Sequence changes in a nanobody directed at a DUF2945 domain-containing protein

The target was a DUF2945 domain-containing protein from Nocardia, and the sequence studied may be only one domain of it. The binder was a nanobody of 117 residues. The site posed a mixed chemical problem. Target residues Trp14, Leu31 and Leu79 offered greasy surface on strands, but small or polar neighbours (Ser10, Ser33, Gly34, Thr77) lay among them, and along one edge ran Glu55, Cys56, the charged Arg57, Ala58 and Pro59. A binder had to cover the greasy part without stranding polar groups, and had to meet the exposed backbone and charge at the edge. No laboratory measurements were drawn upon: the structures and the effects on binding were all computational predictions.

Target sequence: MFDKLAVGDSVAWWADSHGRGVEAHDPKAVLRSGRVVSVHHHPTEPNRVVACLVECRAPAAGVYIATIRPDQGHQPTVLTRADDH

Starting nanobody sequence: DVQLVESGGGVVQPGGSLRLSCVASGYTSDIIAMGWYRQAPGKEREKVAHILRRDNINYADSAKGRFTISRDESKNTVYLQMNSLRPEDTAAYYCRAVEFEYGTSYWGQGTLVTVSS

This is the structural model for those sequences.
């Protein structure tokens, strides 16, 4: 899934209170969502994404940036592609 | 404001089936997830199932194999098909929807399911 992410995509993933990726059925899982603002690839494997920065919003806190990574267990789902906006 | 209206609850014998529906209405940002929770008297509310968009589905262990969640995204409607119902499934069932912009959760008023033994 990470390899299909593009800047401008809206994505969601499940994380615990420390921001680590967890399964959706985990009692500690919180649904996080936002819009991809950058995609970072492996330096020698151009199709392998190693991190994405996601712009998120919180009701009281306003805008913040989350980093999602395969090695942190994040499993993002694309909600809407950038070309659908 | 987003409003959620549940329907389909009722009284059923053990082993029976019910189909719950929940319709989201009102003006809102995109609804990215919908799901079902339940609360029996004197117990904490617990997740039963949820669906992200139309095909990212998760069930609580107690629901696996007996309940099926589905969503008609074009109508912002979520369904819960409940089969092989047991007395321990007796609870108020609540619909939840999560909107994209702020991650705000909206809850329905609940629909009562009673499985009498």
């Amino acid at each position: 899934m990470f390899d299909k992410l593009a800047v401008g995509d809206s994505v969601a993933w499940w994380a615990d209170s420390h921001g680590r990726g967890v399964e959706a059925h985990d009692p500690k899982a919180v649904l996080r969502s936002g819009r991809v603002v950058s995609v970072h690839h492996h330096p020698t494997e151009p199709n392998r994404v190693v991190a994405c920065l996601v712009e998120c919003r919180a009701p009281a806190a306003g805008v913040y940036i989350a980093t999602i990574r395969p090695d942190q267990g994040h499993q993002p789902t694309v909600l809407t592609r950038a070309d659908d906006h | 404001d987003v409003q959620l209206v549940e329907s389909g609850g009722g009284v059923v014998q053990p082993g029976g089936s019910l189909r719950l529906s929940c319709v989201a209405s009102g003006y809102t940002s995109d609804i990215i997830a919908m799901g079902w929770y339940r609360q029996a008297p004197g117990k904490e509310r617990e997740k039963v199932a949820h669906i992200l968009r139309r095909d990212n589905i998760n069930y609580a262990d107690s629901a696996k194999g007996r309940f099926t969640i589905s969503r008609d995204e074009s109508k912002n409607t979520v369904y819960l098909q409940m089969n092989s119902l047991r007395p321990e499934d007796t609870a108020a069932y609540y619909c939840r929807a999560v909107e994209f912009e702020y991650g705000t959760s909206y809850w329905g008023q609940g629909t009562l399911v009673t499985v009498s033994s």

Residues were numbered sequentially along each chain, not by an antibody scheme. Each mutant was built on the reference, meaning the best design so far, which at first was the starting nanobody.

(1) The first mutant carried the swap A33Y, in CDR1. The A33Y variant was likely to bind the target more avidly than the reference, and it became the new reference. The starting design had no dependable predicted placement, so the old role of Ala33 could not be described. In the mutant, Tyr33 lay against the target's Trp14 and Leu31. The inference is that a large aromatic side chain suited this greasy surface better than a single methyl group.

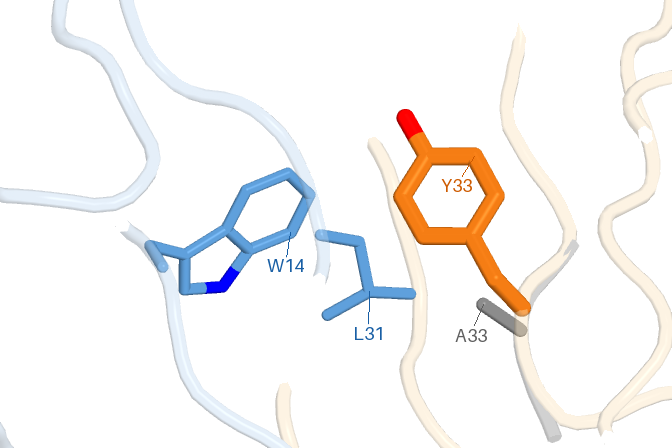
Close-up of A33Y, with the old side chain in gray, the new one in orange and target residues Trp14 and Leu31 in blue. Only one of the repeated predictions is pictured each time, with dashes for its possible hydrogen bonds; the text follows the consensus of the predictions, so the two can differ.

(2) The next mutant carried Y102I, in CDR3. Y102I on the target: a probable improvement, and a large one, so it was carried forward. Tyr102 had rested on the target's Arg57, Ala58 and Pro59, whereas Ile102 kept only Pro59. Nearby, binder Glu101 lost a salt bridge with Arg57 but gained packing on Cys56 and two hydrogen bonds, one from its backbone to Ser33 and one from its side chain to the backbone of Arg57. Contacts from His50 to Trp14 and from the Phe100 backbone to Ser33 disappeared. The gain may therefore have come from the rearranged loop more than from Ile102's own contacts.

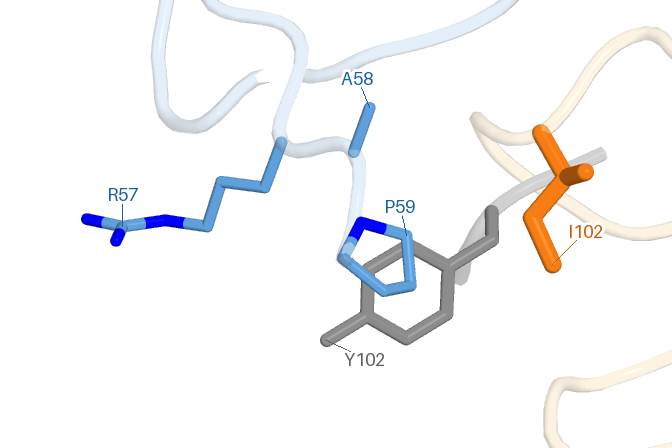
Close-up of Y102I, with target residues Arg57, Ala58 and Pro59.

(3) The third mutant carried E101D, in CDR3. As for E101D, the binder was predicted to end up binding far worse, and the reference stood. Glu101 had bonded through its backbone to the target's Ser33 and through its side chain to the backbone of Arg57, while resting on Cys56 and Arg57. With Asp101 no reliable placement was predicted. Aspartate keeps the negative charge but is one carbon shorter, so lost reach is a reasonable inference.

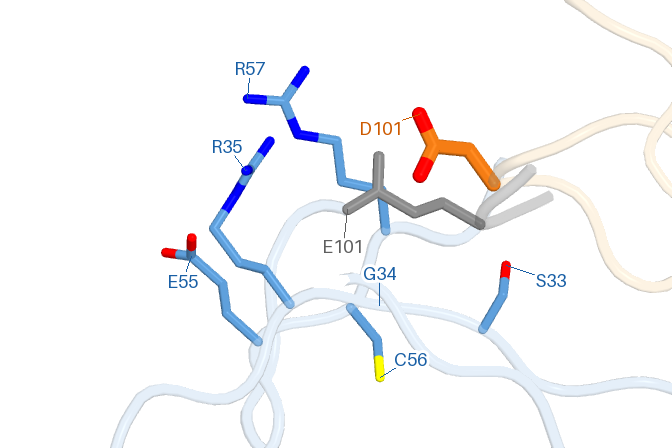
Close-up of E101D, with target residues Ser33, Gly34, Arg35, Glu55, Cys56 and Arg57.

(4) The fourth mutant carried H50L, in CDR2. The H50L variant was likely to bind the target far less avidly than the reference, which was retained. His50 had made only a marginal contact with the target's Ala24, and Leu50 left the complex without a trustworthy predicted arrangement. So small a contact does not explain so large a predicted loss.

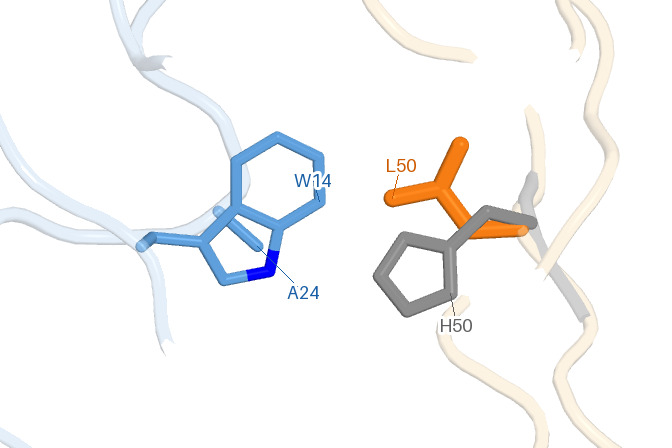
Close-up of H50L, with the variant laid onto the earlier design's pose and target residues Trp14 and Ala24 drawn.

(5) The fifth mutant carried V98I, in CDR3. V98I on the target: a probable wash, and the reference was unchanged. Val98 had sat against the target's Leu31, and Ile98 did the same; binder Glu101 also picked up contact with Gly34. Both side chains are greasy and branched, which probably explains why one could stand in for the other.

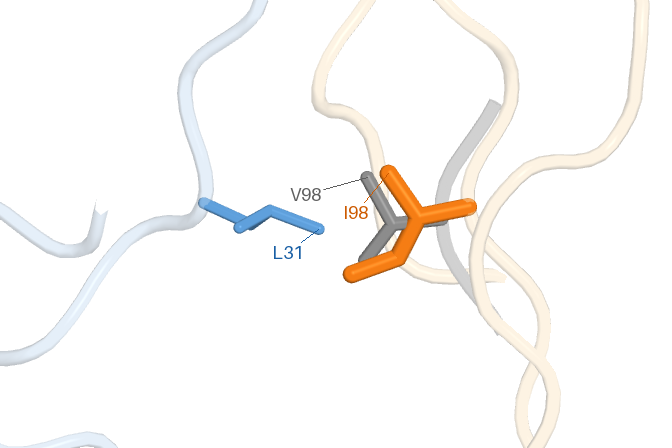
Close-up of V98I, with target residue Leu31.

(6) The sixth mutant carried E101S, in CDR3. As for E101S, the binder was predicted to end up binding worse, and the swap was not kept. Ser101 preserved both hydrogen bonds, from its backbone to the target's Ser33 and from its side chain to the backbone of Arg57. What vanished was the packing on Cys56 and Arg57. The inference is that the hydrogen bonds alone were not enough, and that the longer side chain of glutamate contributed through its contact surface.

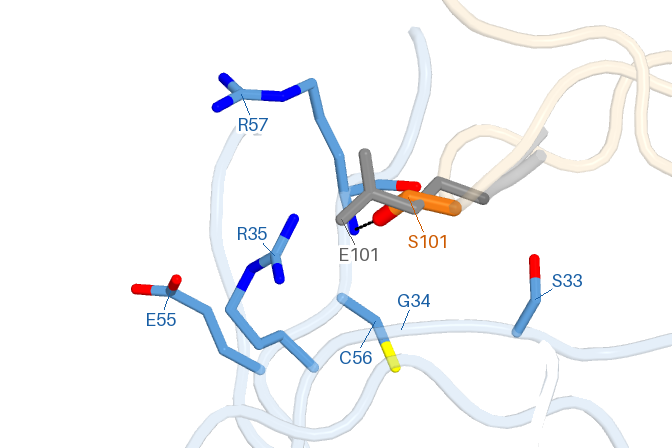
Close-up of E101S, with target residues Ser33, Gly34, Arg35, Glu55, Cys56 and Arg57.

(7) The seventh mutant combined N56D, in CDR2, with E101D, in CDR3. The N56D, E101D variant was likely to bind the target far less avidly than the reference, which stayed in place. Asn56 had only grazed the target's Thr77, while Glu101 had held its contacts with Ser33, Cys56 and Arg57. Neither new aspartate had a dependable predicted position. E101D alone had already been predicted to be far worse, so this pair says little about N56D itself.

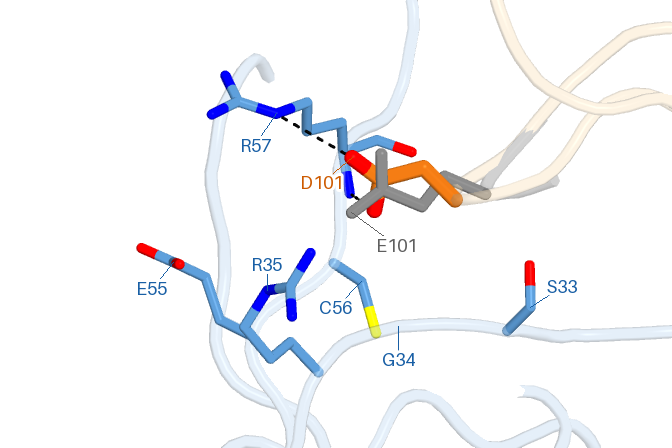
Close-up of E101D in the double mutant, with target residues Ser33, Gly34, Arg35, Glu55, Cys56 and Arg57.

(8) The eighth mutant carried R53G, in CDR2. R53G on the target: a probable improvement, and Gly53 entered the reference. Arg53 had lain along the target's Leu79; Gly53 scarcely reached it. Contact was lost, yet predicted binding improved. The inference is that a long, charged side chain beside a greasy leucine cost more than its packing returned.

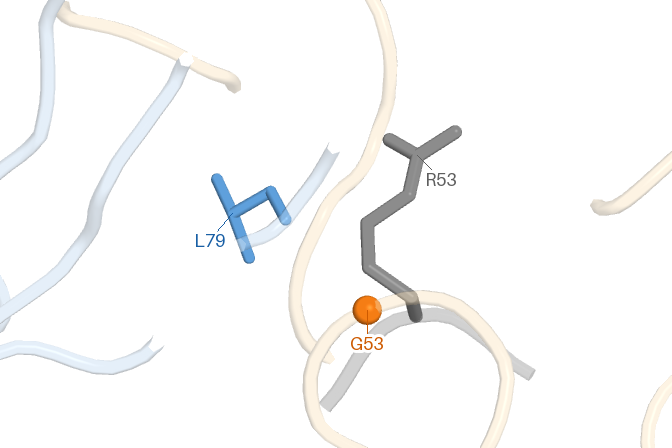
Close-up of R53G, with target residue Leu79.

(9) The ninth mutant combined G53S, in CDR2, with F100R, in CDR3. As for G53S and F100R together, the binder was predicted to end up binding far worse, and neither was kept. Ser53 packed against the target's Leu79, which Gly53 had hardly met. Phe100 had covered Ser10, Ser33, Gly34 and Leu79, but Arg100 made only slight contact with Ser33. The Glu101 backbone bond to Ser33 was lost as well, despite new hydrogen bonds from binder Arg96 to the backbone of Ala24 and between the backbones of binder Gly103 and Leu31. Loss of the broad aromatic contact is a plausible cause, but the pair does not separate the two swaps.

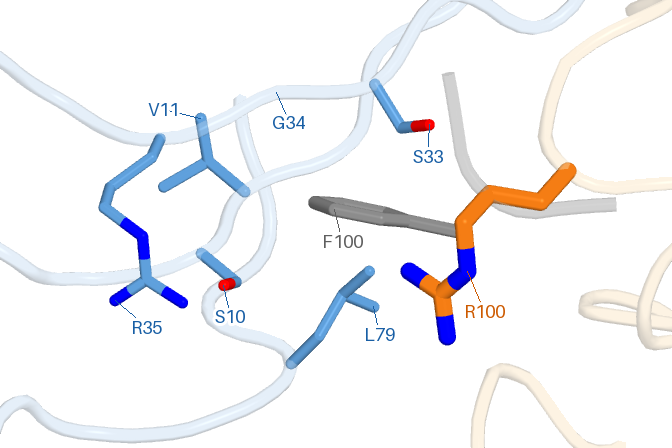
Close-up of F100R, with target residues Ser10, Val11, Ser33, Gly34, Arg35 and Leu79.

(10) The tenth mutant carried N58S, in CDR2. The N58S variant was likely to bind the target about as well as the reference, which was left as it was. Neither Asn58 nor Ser58 held a lasting contact with the target. Exchanging one polar side chain for another away from the interface would be expected to matter little.

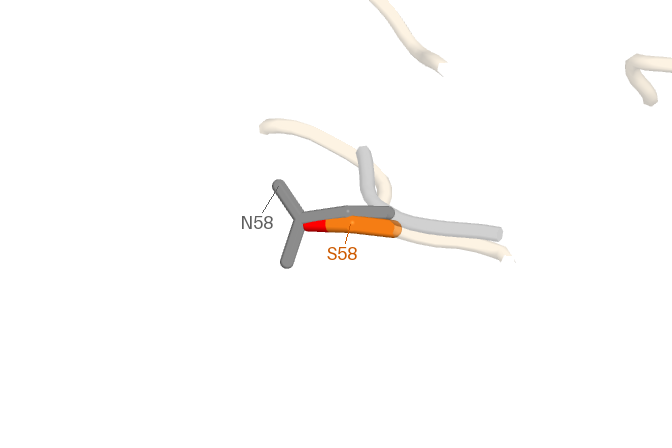
Close-up of N58S, where no target residue is close enough to be drawn.

(11) The eleventh mutant returned to E101D, now in the Gly53 background. E101D on the target: a probable impairment, again a large one, and Glu101 remained. This time the placement could be read. Asp101 kept the backbone bond to the target's Ser33, the side-chain bond to the backbone of Arg57 and the packing on Arg57, but lost Cys56. The shorter side chain may explain that loss, but the contacts do not account for its predicted size, nor for aspartate faring worse than serine.

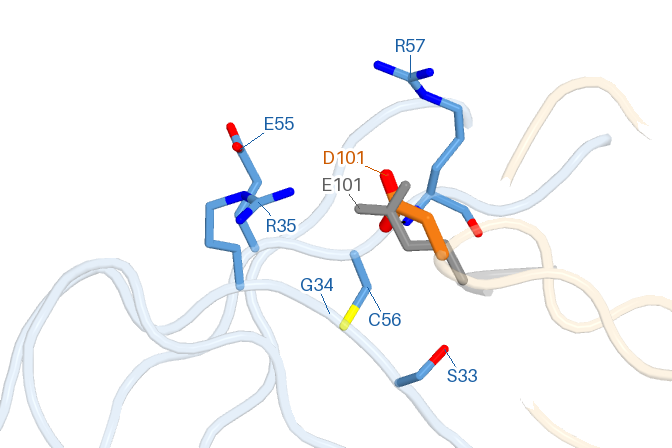
Close-up of E101D in the later background, with target residues Ser33, Gly34, Arg35, Glu55, Cys56 and Arg57.

(12) The twelfth mutant repeated H50L in the same Gly53 background. As for H50L, the binder was predicted to end up binding far worse, and His50 was retained. In this reference His50 had no lasting contact with the target at all, and Leu50 again gave no firm predicted placement. The effect recurred, but the contacts offer no reason for it.

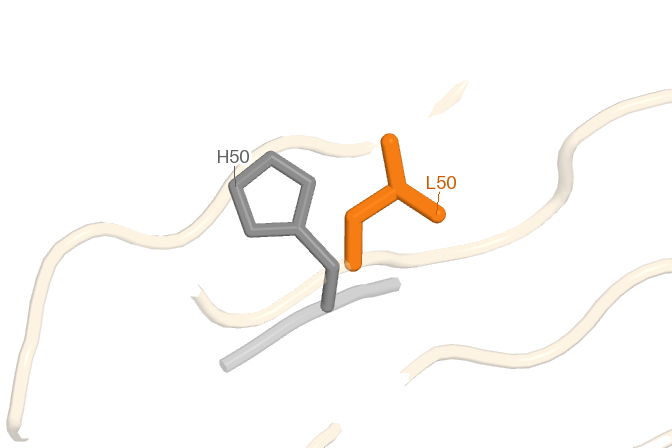
Close-up of H50L in the later background, where no target residue is close enough to be drawn.

(13) The thirteenth mutant combined Y33W, in CDR1, with F100N, in CDR3. The Y33W, F100N variant was likely to bind the target far less avidly than the reference, which was kept. Tyr33 had rested on the target's Trp14 and Leu31, and Phe100 on Ser10, Ser33, Gly34 and Leu79. No convincing placement was predicted for either replacement. Asparagine is small and polar, a poor substitute for phenylalanine's greasy surface, but the share due to Y33W remains unknown.

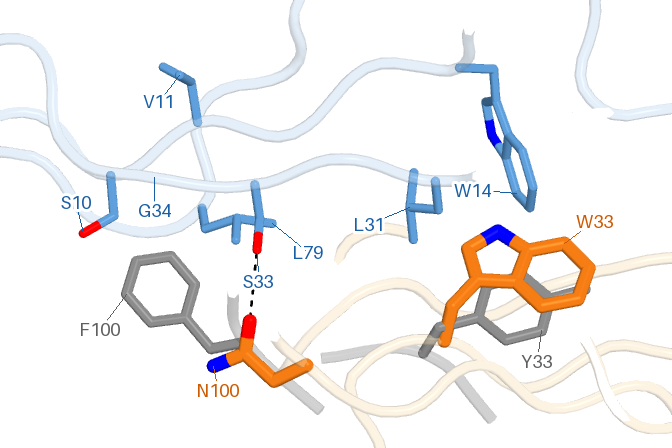
Close-up of Y33W and F100N, with target residues Ser10, Val11, Trp14, Leu31, Ser33, Gly34 and Leu79.

(14) The fourteenth mutant carried G53I, in CDR2. G53I on the target: a probable impairment, so Gly53 stayed. Ile53 packed on the target's Leu79, where glycine had barely made contact. A greasy pairing was thus gained while predicted binding fell. The inference is that bulk at this position was unwelcome, even when its polarity matched the leucine.

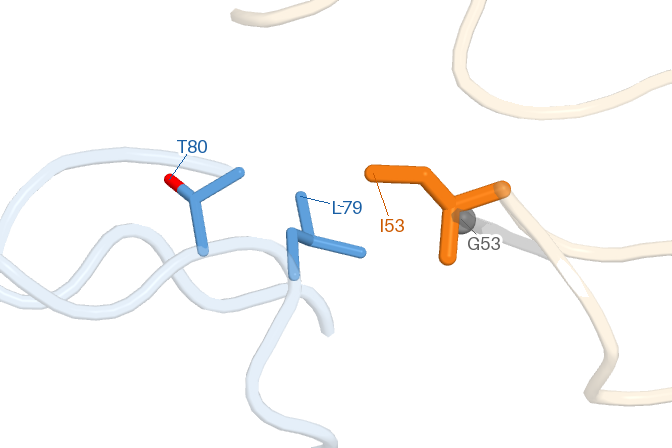
Close-up of G53I, with target residues Leu79 and Thr80.

(15) The fifteenth mutant carried L52G, in CDR2. As for L52G, the binder was predicted to end up binding far worse, and the reference held. Leu52 had packed on the target's Thr77 and Leu79; with Gly52 the predicted complex lost its definition. Glycine has no side chain with which to fill that space, which probably accounts for the loss.

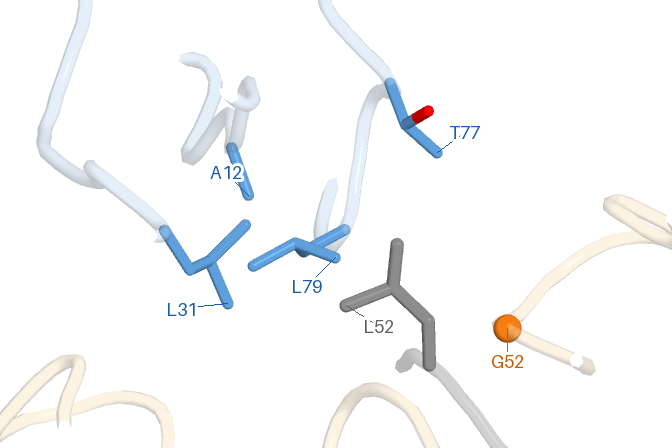
Close-up of L52G, with target residues Ala12, Leu31, Thr77 and Leu79.

(16) The sixteenth mutant carried L52N, at the same CDR2 position. The L52N variant was likely to bind the target far less avidly than the reference, and Leu52 was kept. The contacts with the target's Thr77 and Leu79 again gave way to an unreliable placement. Asparagine is closer to leucine in size but polar, so the inference is that this position needed greasy character as well as volume.

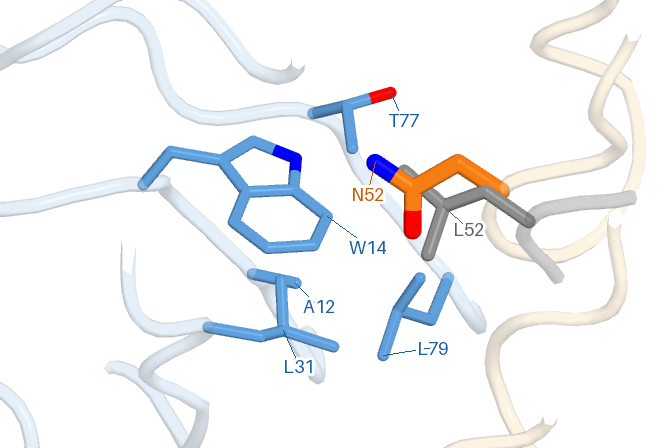
Close-up of L52N, with target residues Ala12, Trp14, Leu31, Thr77 and Leu79.

(17) The seventeenth mutant carried I32N, in CDR1. I32N on the target: a probable impairment, and a large one, so Ile32 remained. Ile32 had packed on the target's Leu79, and Asn32 yielded no dependable arrangement. Putting a polar amide in place of a greasy side chain beside leucine is the likely fault.

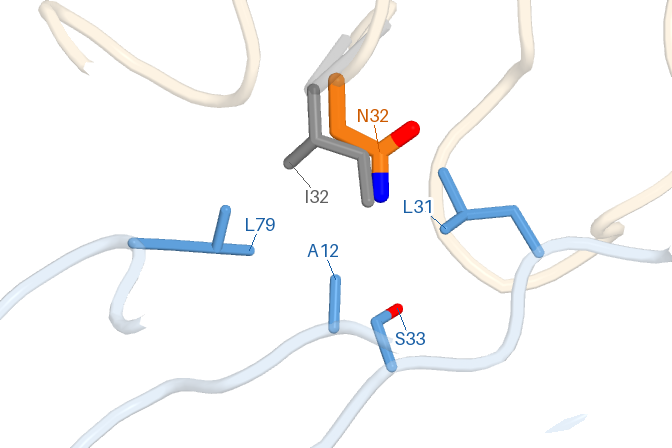
Close-up of I32N, with target residues Ala12, Leu31, Ser33 and Leu79.

(18) The eighteenth mutant combined Y33F, in CDR1, with V98I, in CDR3. As for Y33F and V98I together, the binder was predicted to end up binding better, and both swaps were adopted. Phe33 kept Tyr33's contacts with the target's Trp14 and Leu31, and Ile98 kept Val98's with Leu31. Binder Asn56 also gained a hydrogen bond to Thr77. Phenylalanine lacks tyrosine's polar hydroxyl, which may suit the greasy surface. V98I alone had been neutral in an earlier background, but Y33F was not tested alone, so the credit stays shared.

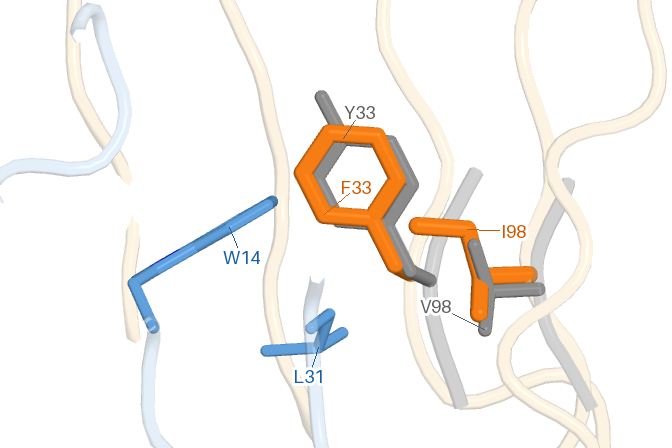
Close-up of Y33F and V98I, with target residues Trp14 and Leu31.

This last mutant was the best design overall, predicted to bind far better than the starting nanobody. It differed from the start by A33F, R53G, V98I and Y102I.

Final nanobody sequence: DVQLVESGGGVVQPGGSLRLSCVASGYTSDIIFMGWYRQAPGKEREKVAHILGRDNINYADSAKGRFTISRDESKNTVYLQMNSLRPEDTAAYYCRAIEFEIGTSYWGQGTLVTVSS

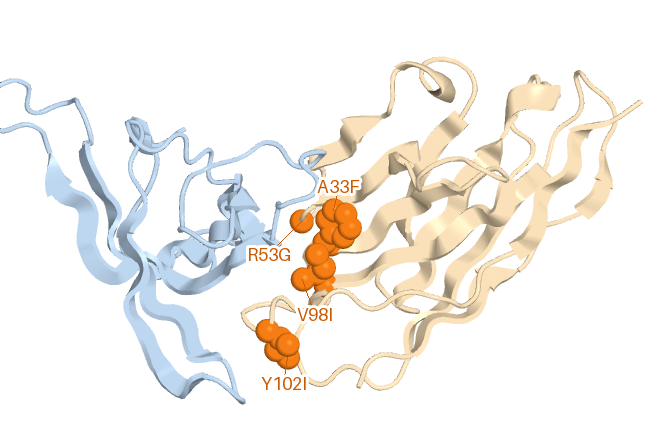
The whole final complex, with the target in pale blue, the binder in pale orange and the side chains that differ from the start as orange spheres.

What this target wants from a binder, as far as the predictions favor anything, is a greasy core with a well-fitted polar edge. Binder positions 32 and 52 favored their isoleucine and leucine against the target's Leu31, Thr77 and Leu79; asparagine was predicted to fail at both, and glycine at 52. Position 33 favored an aromatic side chain over Trp14 and Leu31, with tyrosine and phenylalanine both serviceable and tryptophan unresolved. Phenylalanine at 100 gave broad cover, and polar or charged replacements are best avoided, though they were tried only alongside other swaps. Valine or isoleucine served at 98 against Leu31, and isoleucine was preferred to tyrosine at 102, beside Pro59.

At the edge, position 101 favored glutamate, which joined hydrogen bonds to Ser33 and Arg57 with packing on Cys56 and Arg57; neither aspartate nor serine was an adequate substitute. Position 53 favored glycine, and added bulk there is best avoided even where it touches Leu79. His50 is best left alone, although its contacts do not say why. Asn56 could bond to Thr77, but its replacement was never tested by itself, and position 58 tolerated a small polar change. The broader lesson is that more contact did not always mean stronger predicted binding: the kind of side chain, and its fit, mattered too.